Side-chain swaps in a nanobody against a DUF7455 domain

The surface this nanobody covers is made of a short helical stretch, the strand beside it and the neighbouring loops. Alanine, valine, leucine and phenylalanine make much of it greasy, while histidines, serines and an aspartate add polar spots. It belongs to the target, a DUF7455 domain-containing protein from an Actinomycetes bacterium.

Target sequence: MASTHTPESVTPAAPQLDATDRCDSCGAQAYVRVRVQSGELFFCAHHAAAVRDALQPTALEWHDESDRLRTEHGA

Starting nanobody (VHH): QVQLQESGGGLVQPGGSLRLSCAASGLESSFDVMSWYRQAPGKERELVATTVTSKDIIQYADSVKGRFTISRDNAKNTVSLQMNSLKPEDTAVYYCNLIELGRYDTDDYWGQGTQVTVSS

Structure prediction before any mutation:
């Protein structure tokens, strides 16, 4: 019987963002969702970094799954 | 290149009003984030208000909610900050900031700053 090979570290929660979630700026896959009083914005990791200082201090939620890019390398 | 030109600062008594304006020229992207920041002497620069061009999103720092109103004229690429009920703690240099989001790059532009002084 072949040994079970463990992938990298246990992931504590299922992703809330997937390939259908698109960056509002460039259309690439979104890894960050920003909730504000009037709605939500979605960004790829690159554009999220660019706007973080202007949006995060007043956001109701800053949901960041960009660590998935590091742990899901090779997809 | 994008250039930002700020105007509207000045000296006002507590309870007074001022209107700041920031005109952006050279802007090519249809997605940008324009913000007002302020910096009082000896303090870190802080975010005051933000607007996101393509989404009708407006956000304010808690310290200015109900007193300040940001507005944007997309045809002129001009953002304004109406400041009402001004207090001495609003005294600062106010800076316009524009983040232009390109497909592969981003650009971050700052105005020269305009002084707002609220003196009793």
């Amino acid at each position: 019987m072949a040994s079970t090979h463990t992938p990298e570290s246990v992931t504590p929660a299922a992703p809330q963002l997937d390939a259908t979630d698109r960056c509002d700026s460039c259309g690439a896959q979104a890894y960050v969702r920003v909730r504000v009083q009037s709605g939500e914005l979605f960004f790829c990791a690159h554009h999220a970094a660019a706007v973080r200082d202007a949006l995060q201090p007043t956001a109701l939620e800053w949901h960041d799954e960009s660590d998935r890019l590091r742990t899901e390398h090779g997809a | 290149q994008v250039q930002l030109q700020e105007s509207g600062g000045g000296l006002v008594q507590p309870g007074g009003s001022l209107r700041l304006s920031c005109a952006a020229s050279g802007l090519e992207s249809s997605f940008d984030v324009m913000s007002w920041y302020r910096q009082a002497p000896g303090k870190e620069r802080e975010l005051v208000a933000t607007t996101v061009t393509s989404k009708d999103i407006i956000q304010y720092a808690d310290s200015v909610k109900g007193r300040f109103t940001i507005s944007r004229d997309n045809a002129k690429n001009t953002v304004s900050l109406q400041m009402n009920s001004l207090k001495p703690e609003d005294t600062a240099v106010y800076y316009c900031n524009l983040i232009e989001l390109g497909r592969y790059d981003t650009d971050d532009y700052w105005g020269q700053g305009t002084q707002v002084t609220v003196s009793s």

Every structure here is computed, and every change in binding is a prediction rather than a measurement. Residues are numbered straight along each chain, without an antibody numbering scheme. All swaps are in the nanobody, whose three binding loops are CDR1, CDR2 and CDR3. Each mutant is compared with the parent sequence, meaning the best design up to that point.

1. The first mutant has asparagine in place of Phe31, valine in place of Thr50 and serine in place of Thr106. Phe31, in CDR1, lies against the target's Asp24, Ser25 and Phe43. Thr50, in CDR2, touches the target's Ala54 and hydrogen-bonds to its backbone, while Thr106, in CDR3, meets Ala50. Predicted binding is about unchanged, and the parent sequence stays. Asn31 hydrogen-bonds to the target's Ser25, Val50 rests on Ala54 and Leu55, and Ser106 makes only faint contact. The nanobody's Asp105 gains a backbone hydrogen bond to the target's His47, so gains and losses may cancel.

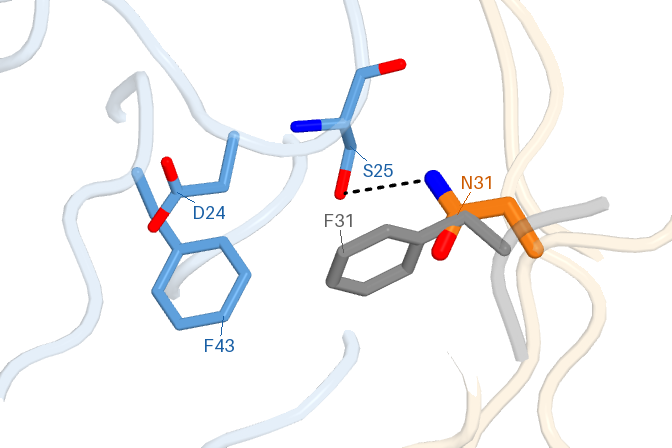
Asparagine in place of Phe31 near the target's Asp24, Ser25 and Phe43, with the old side chain gray, the new one orange and target residues blue. Each close-up shows one of several predicted models, with close polar atoms joined by dashes; the text counts only contacts that most of the models share.

2. Tyrosine goes in place of Leu101, a CDR3 residue nestled among the target's Ser25, His47 and Val51. The mutant is far less likely to bind, by the model, and is dropped. No reliable bound arrangement emerges, so there are no new contacts to read. A long, rigid ring may not fit the space that leucine fills.

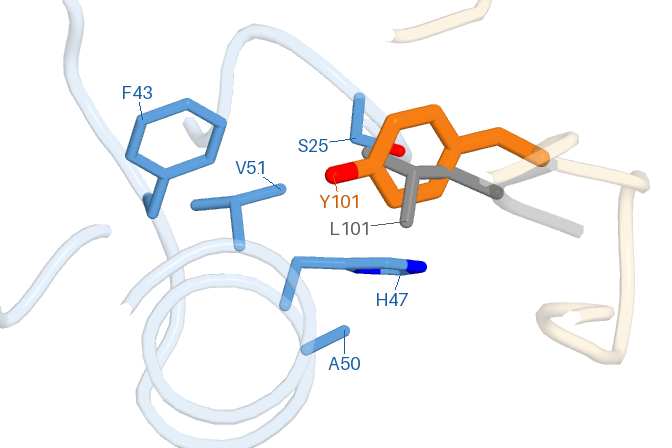
Tyrosine in place of Leu101, with the target's Ser25, Phe43, His47, Ala50 and Val51.

3. In CDR2, serine is tried in place of Ile57, which rests on the target's Val36 and Leu41. This is a poorer predicted binder and is not kept. Ser57 only grazes the target's Val36 and Ser38, and the nanobody's Val52 loses its hold on Leu41. A small polar side chain probably leaves this greasy patch poorly covered.

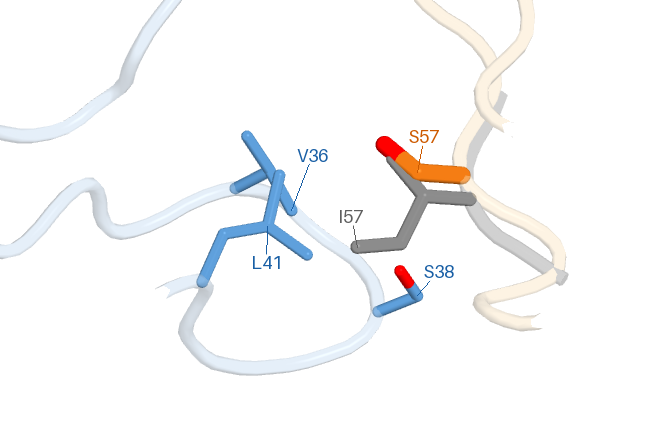
Serine in place of Ile57, with the target's Val36, Ser38 and Leu41.

4. Next comes tryptophan in place of Ile99, the CDR3 residue lying on Ala50 and Val51 of the target's helix. The model makes binding far less likely, so isoleucine stays. Trp99 keeps the contact with Ala50 but loses Val51, suggesting that the broad ring cannot settle against the helix as a compact side chain does.

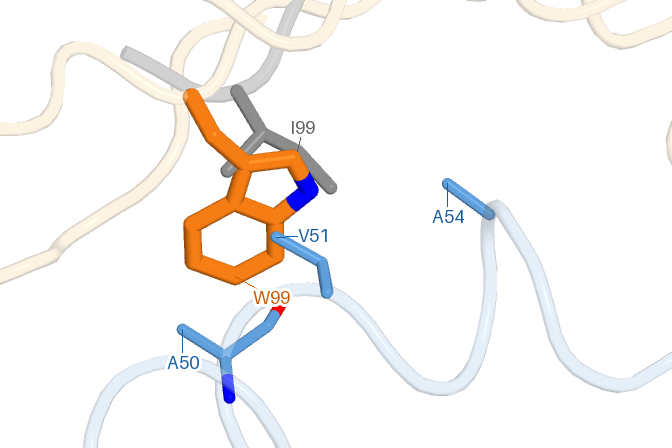
Tryptophan in place of Ile99, with the target's Ala50, Val51 and Ala54.

5. This mutant combines tyrosine in place of Asp32, threonine in place of Ile58 and serine in place of Thr106. Asp32 has no lasting contact with the target, Ile58 brushes its Ser38, and Thr106 sits on its Ala50. The result is about as likely to bind, by the model, and the parent sequence is retained. Neither Tyr32 nor Thr58 holds a contact, and Ser106 skims the target's His46, His47 and Ala50. The backbone bond from the nanobody's Asp105 to His47 reappears, without a net benefit.

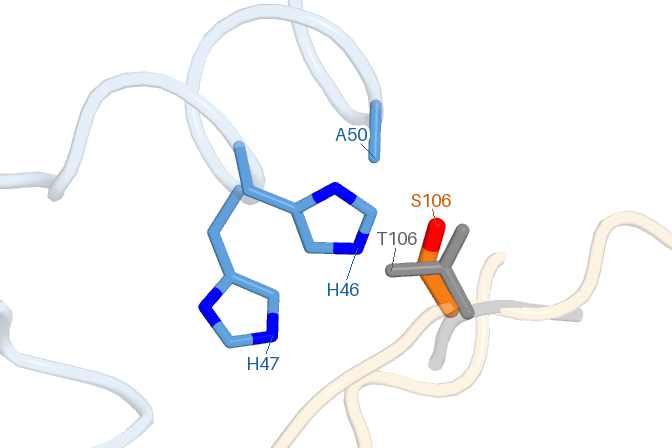
Serine in place of Thr106, with the target's His46, His47 and Ala50.

6. Arginine in place of Leu101 puts a long, charged side chain where leucine meets the target's Ser25, His47 and Val51. The mutant is a poorer predicted binder and is set aside. Arg101 just reaches the target's Asp24 and Ser25. The nanobody's Phe31 loses the target's Phe43, and its Gly102 loses a backbone bond to His47. New hydrogen bonds from the nanobody's Tyr37 and Lys55 to the target's backbone apparently cannot make up for the vacated nonpolar site.

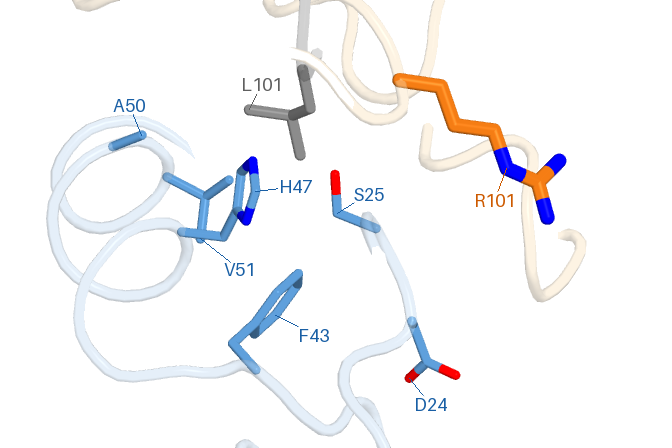
Arginine in place of Leu101, with the target's Asp24, Ser25, Phe43, His47, Ala50 and Val51.

7. Three swaps arrive together: tryptophan in place of Val52, glycine in place of Ile57 and glutamine in place of Arg103. Val52 touches the target's Leu41, Ile57 covers Val36 and Leu41, and Arg103 lightly meets Cys26 and His47. By the model, the mutant is less likely to bind, and it goes no further. Trp52 spreads over the target's Val36, Leu41 and Leu55, Gly57 only brushes Ser38, and Gln103 stays peripheral. Losing the side chain at 57 would fit the serine result, but no single swap can be blamed.

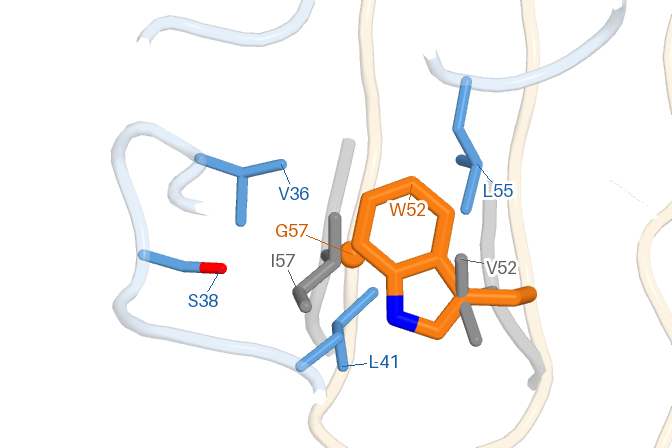
Tryptophan in place of Val52 and glycine in place of Ile57, with the target's Val36, Ser38, Leu41 and Leu55.

8. Here the mutant carries arginine in place of Phe31, asparagine in place of Val33 and alanine in place of Leu101. Phe31 and Leu101 share the target's Ser25 and reach Phe43 and Val51 respectively, while Val33 grazes Val51 and Ala54. It is a much poorer predicted binder and is discarded. The model cannot place it on the target with confidence. Removing so much nonpolar surface at once is a plausible cause, though the swaps cannot be separated.

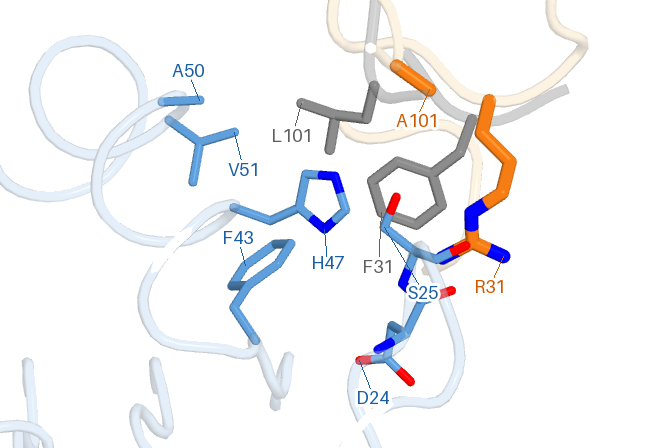
Arginine in place of Phe31 and alanine in place of Leu101, laid onto the parent's pose, with the target's Asp24, Ser25, Phe43, His47, Ala50 and Val51.

9. Asparagine in place of Asp105 removes a negative charge from a CDR3 residue that skims the target's His46 and His47. Predicted binding holds level, and the parent sequence stands. Asn105 makes the same light contacts, so the charge seems to matter little.

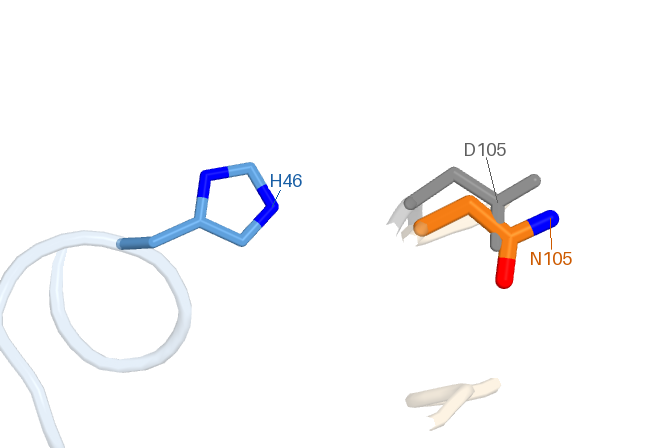
Asparagine in place of Asp105, beside the target's His46.

10. Within CDR3, methionine goes in place of Arg103, histidine in place of Tyr104 and serine in place of Thr106. Arg103 brushes the target's Cys26 and His47, Tyr104 brushes His46, and Thr106 rests on Ala50. This mutant is a better predicted binder and becomes the parent sequence. The new side chains all touch the target only lightly. However, the nanobody's Asp105 gains its backbone bond to His47, and its framework residue Tyr37 hydrogen-bonds to the backbone of the target's Asp53. The nanobody may be seated better, but the credit belongs to the set, since Ser106 and the Asp105 bond also appear in mutants that gain nothing.

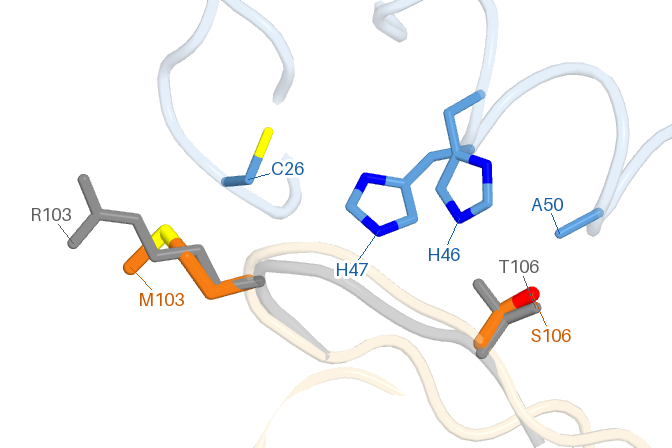
Serine in place of Thr106 and methionine in place of Arg103, with the target's Cys26, His46, His47 and Ala50.

11. Proline is tried in place of Ile57, over the target's Val36 and Leu41. The mutant is much less likely to bind, by the model, and is dropped. Pro57 still touches both residues, and small contact shifts elsewhere do not explain so large a fall. Proline restricts the backbone and lacks an amide hydrogen, so it may strain CDR2.

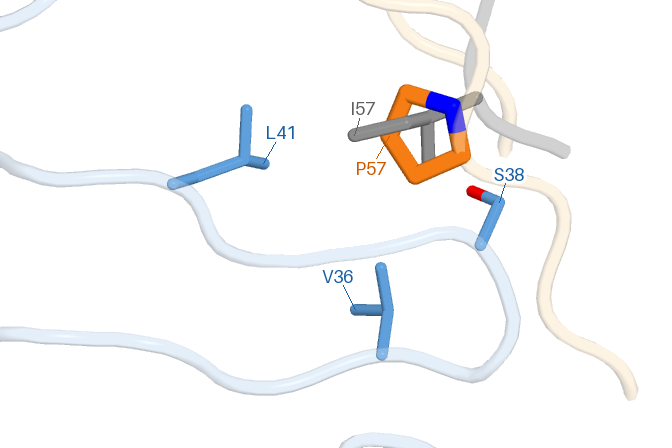
Proline in place of Ile57, with the target's Val36, Ser38 and Leu41.

12. Valine in place of Ile57 trims one carbon from the side chain on the target's Val36 and Leu41. The model finds this mutant more likely to bind, and it is the new parent sequence. Val57 keeps both contacts, and the nanobody's Gln59 now hydrogen-bonds to the backbone of the target's Gln37 and Thr58, although its Thr50 no longer presses against Ala54. Valine may be large enough to cover the patch yet small enough to let its neighbour settle closer.

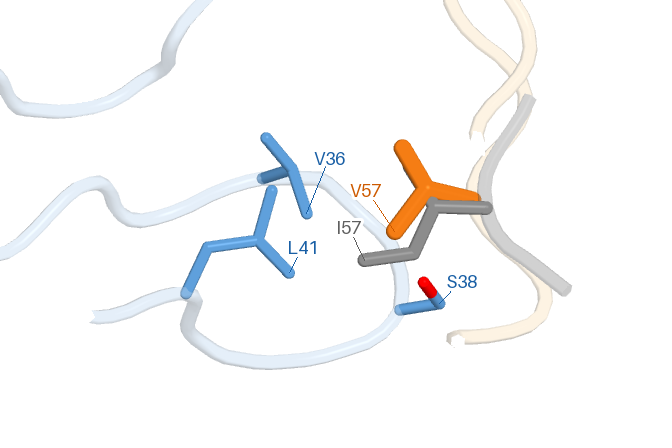
Valine in place of Ile57, with the target's Val36, Ser38 and Leu41.

13. Threonine goes in place of Asp105, which now has a backbone hydrogen bond to the target's His47. The mutant is neither a better nor a poorer predicted binder, so aspartate remains. Thr105 keeps the bond, as expected of a main-chain contact.

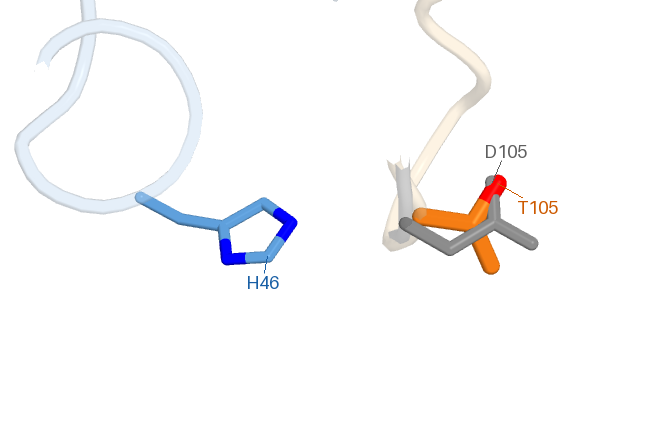
Threonine in place of Asp105, beside the target's His46.

14. Isoleucine is put in place of Gln59, the CDR2 residue that touches the target's Val36 and bonds to the backbone of Gln37 and Thr58. This makes a far poorer predicted binder, which is not kept. Ile59 lies against Val36 and Thr58, but its hydrocarbon side chain cannot form hydrogen bonds. The target's backbone groups probably need a polar partner here.

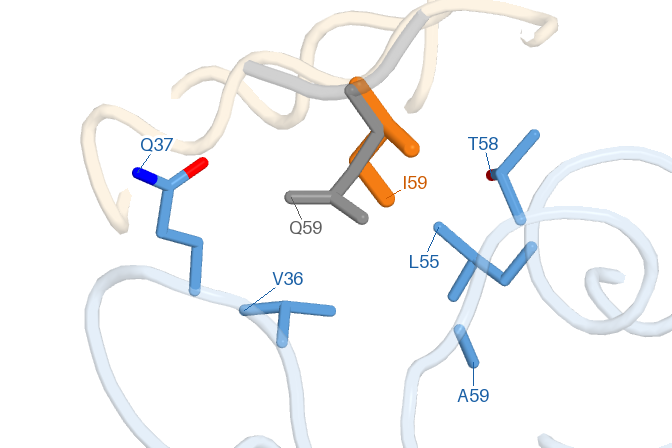
Isoleucine in place of Gln59, with the target's Val36, Gln37, Leu55, Thr58 and Ala59.

15. This mutant has asparagine in place of Asp32, isoleucine in place of Val57 and serine in place of Asp105. Asp32 makes no stable contact, Val57 covers the target's Val36 and Leu41, and Asp105 bonds through its backbone to His47. Binding is less likely, by the model, and the parent sequence stays. The contacts at all three positions are unchanged and offer no explanation. Undoing the valine swap is a reasonable suspect, though it is not isolated here.

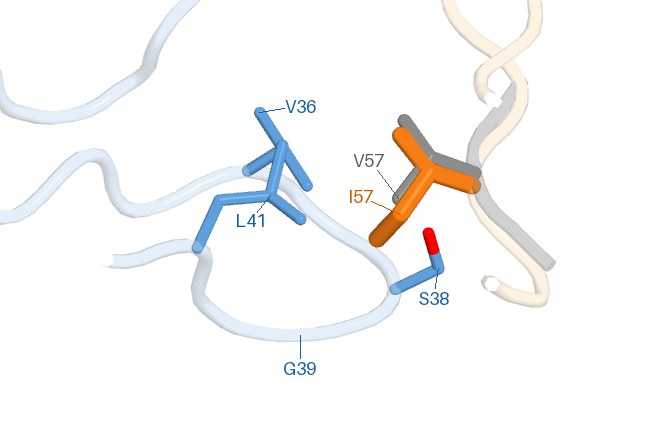
Isoleucine in place of Val57, with the target's Val36, Ser38, Gly39 and Leu41.

16. Proline in place of Ser54 alters a CDR2 residue that makes no consistent contact with the target. The mutant is about as likely to bind, by the model, and is not adopted. Pro54 also stays clear of the target, and the loop seems to tolerate a ring at this point.

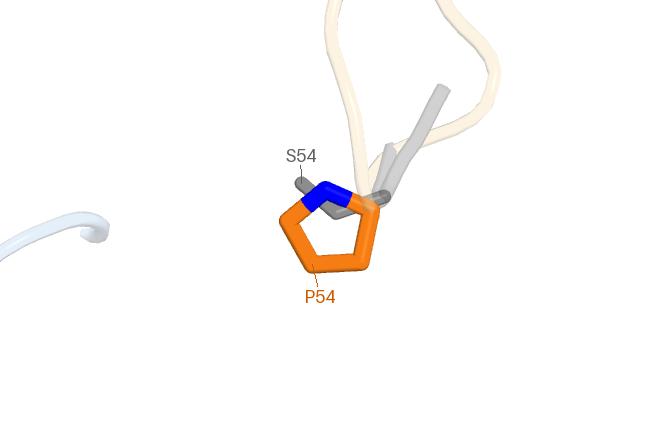
Proline in place of Ser54, with no target residue near enough to be drawn.

17. Tyrosine in place of Leu101 is now tested on the current parent sequence, where leucine still meets the target's Ser25, His47 and Val51. It is a far poorer predicted binder and is dropped. Once more no dependable complex forms, so the intervening swaps do not appear to have made room for the ring.

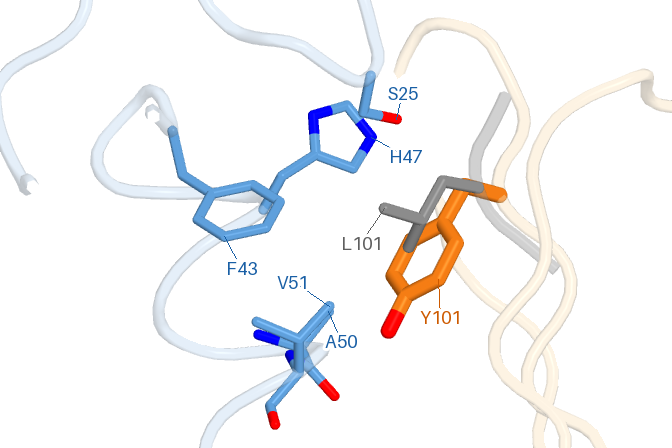
Tyrosine in place of Leu101 in the current parent, with the target's Ser25, Phe43, His47, Ala50 and Val51.

18. Phenylalanine goes in place of Gly102, a CDR3 residue with a backbone hydrogen bond to the target's His47. The mutant is a better predicted binder and takes over as the parent sequence. Phe102 keeps that bond and adds no target contact, so the contacts do not explain the gain. Replacing a flexible glycine might steady the loop.

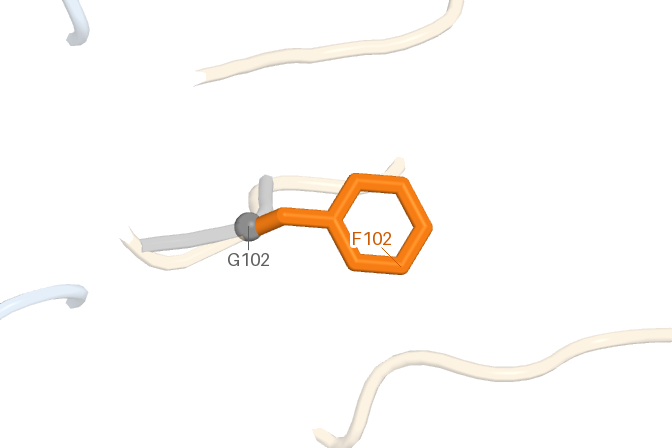
Phenylalanine in place of Gly102, with no target residue near enough to be drawn.

19. Leucine is tried in place of Phe31, whose ring lies against the target's Asp24, Ser25 and Phe43. By the model this mutant is less likely to bind, so phenylalanine stays. Leu31 keeps only Ser25. It probably lacks the ring's reach, and it cannot offer the hydrogen bonds that asparagine makes in the first mutant.

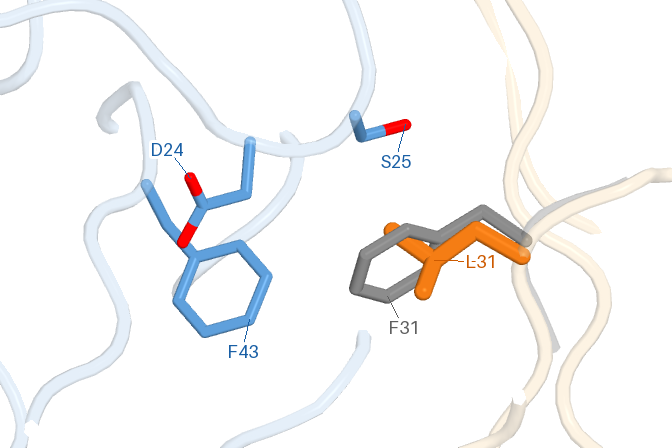
Leucine in place of Phe31, with the target's Asp24, Ser25 and Phe43.

The best design overall is mutant 18, which carries Val57, Phe102, Met103, His104 and Ser106. It is a far better predicted binder than the starting nanobody, and its interface is modelled with confidence.

Final sequence: QVQLQESGGGLVQPGGSLRLSCAASGLESSFDVMSWYRQAPGKERELVATTVTSKDVIQYADSVKGRFTISRDNAKNTVSLQMNSLKPEDTAVYYCNLIELFMHDSDDYWGQGTQVTVSS

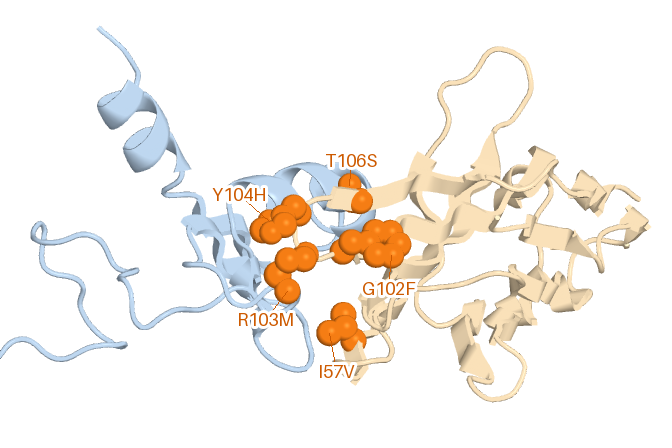
The final complex, with the target pale blue, the nanobody pale orange and the side chains that differ from the start as orange spheres.

Against this target, the predictions favor medium-sized nonpolar side chains at the core of the interface: the nanobody's Leu101 among the target's Ser25, His47 and Val51, its Ile99 on Val51, and its Val57 over Val36 and Leu41. Phenylalanine is preferred to leucine at nanobody position 31, beside the target's Phe43, and to glycine at 102.

Around that core, they favor polar partners for the target's backbone, above all the nanobody's Gln59. Its Tyr37 and Thr50 bond to the target's helix, its main chain at 102 and 105 bonds to His47, and its Lys55 forms a salt bridge with Asp24, though none of these bonds is tested alone. Nanobody positions 54 and 105 tolerate the single swaps tried. The swaps to avoid, by the model, are large rings at 99 or 101, arginine at 101, serine or proline at 57, and a greasy side chain such as isoleucine at 59.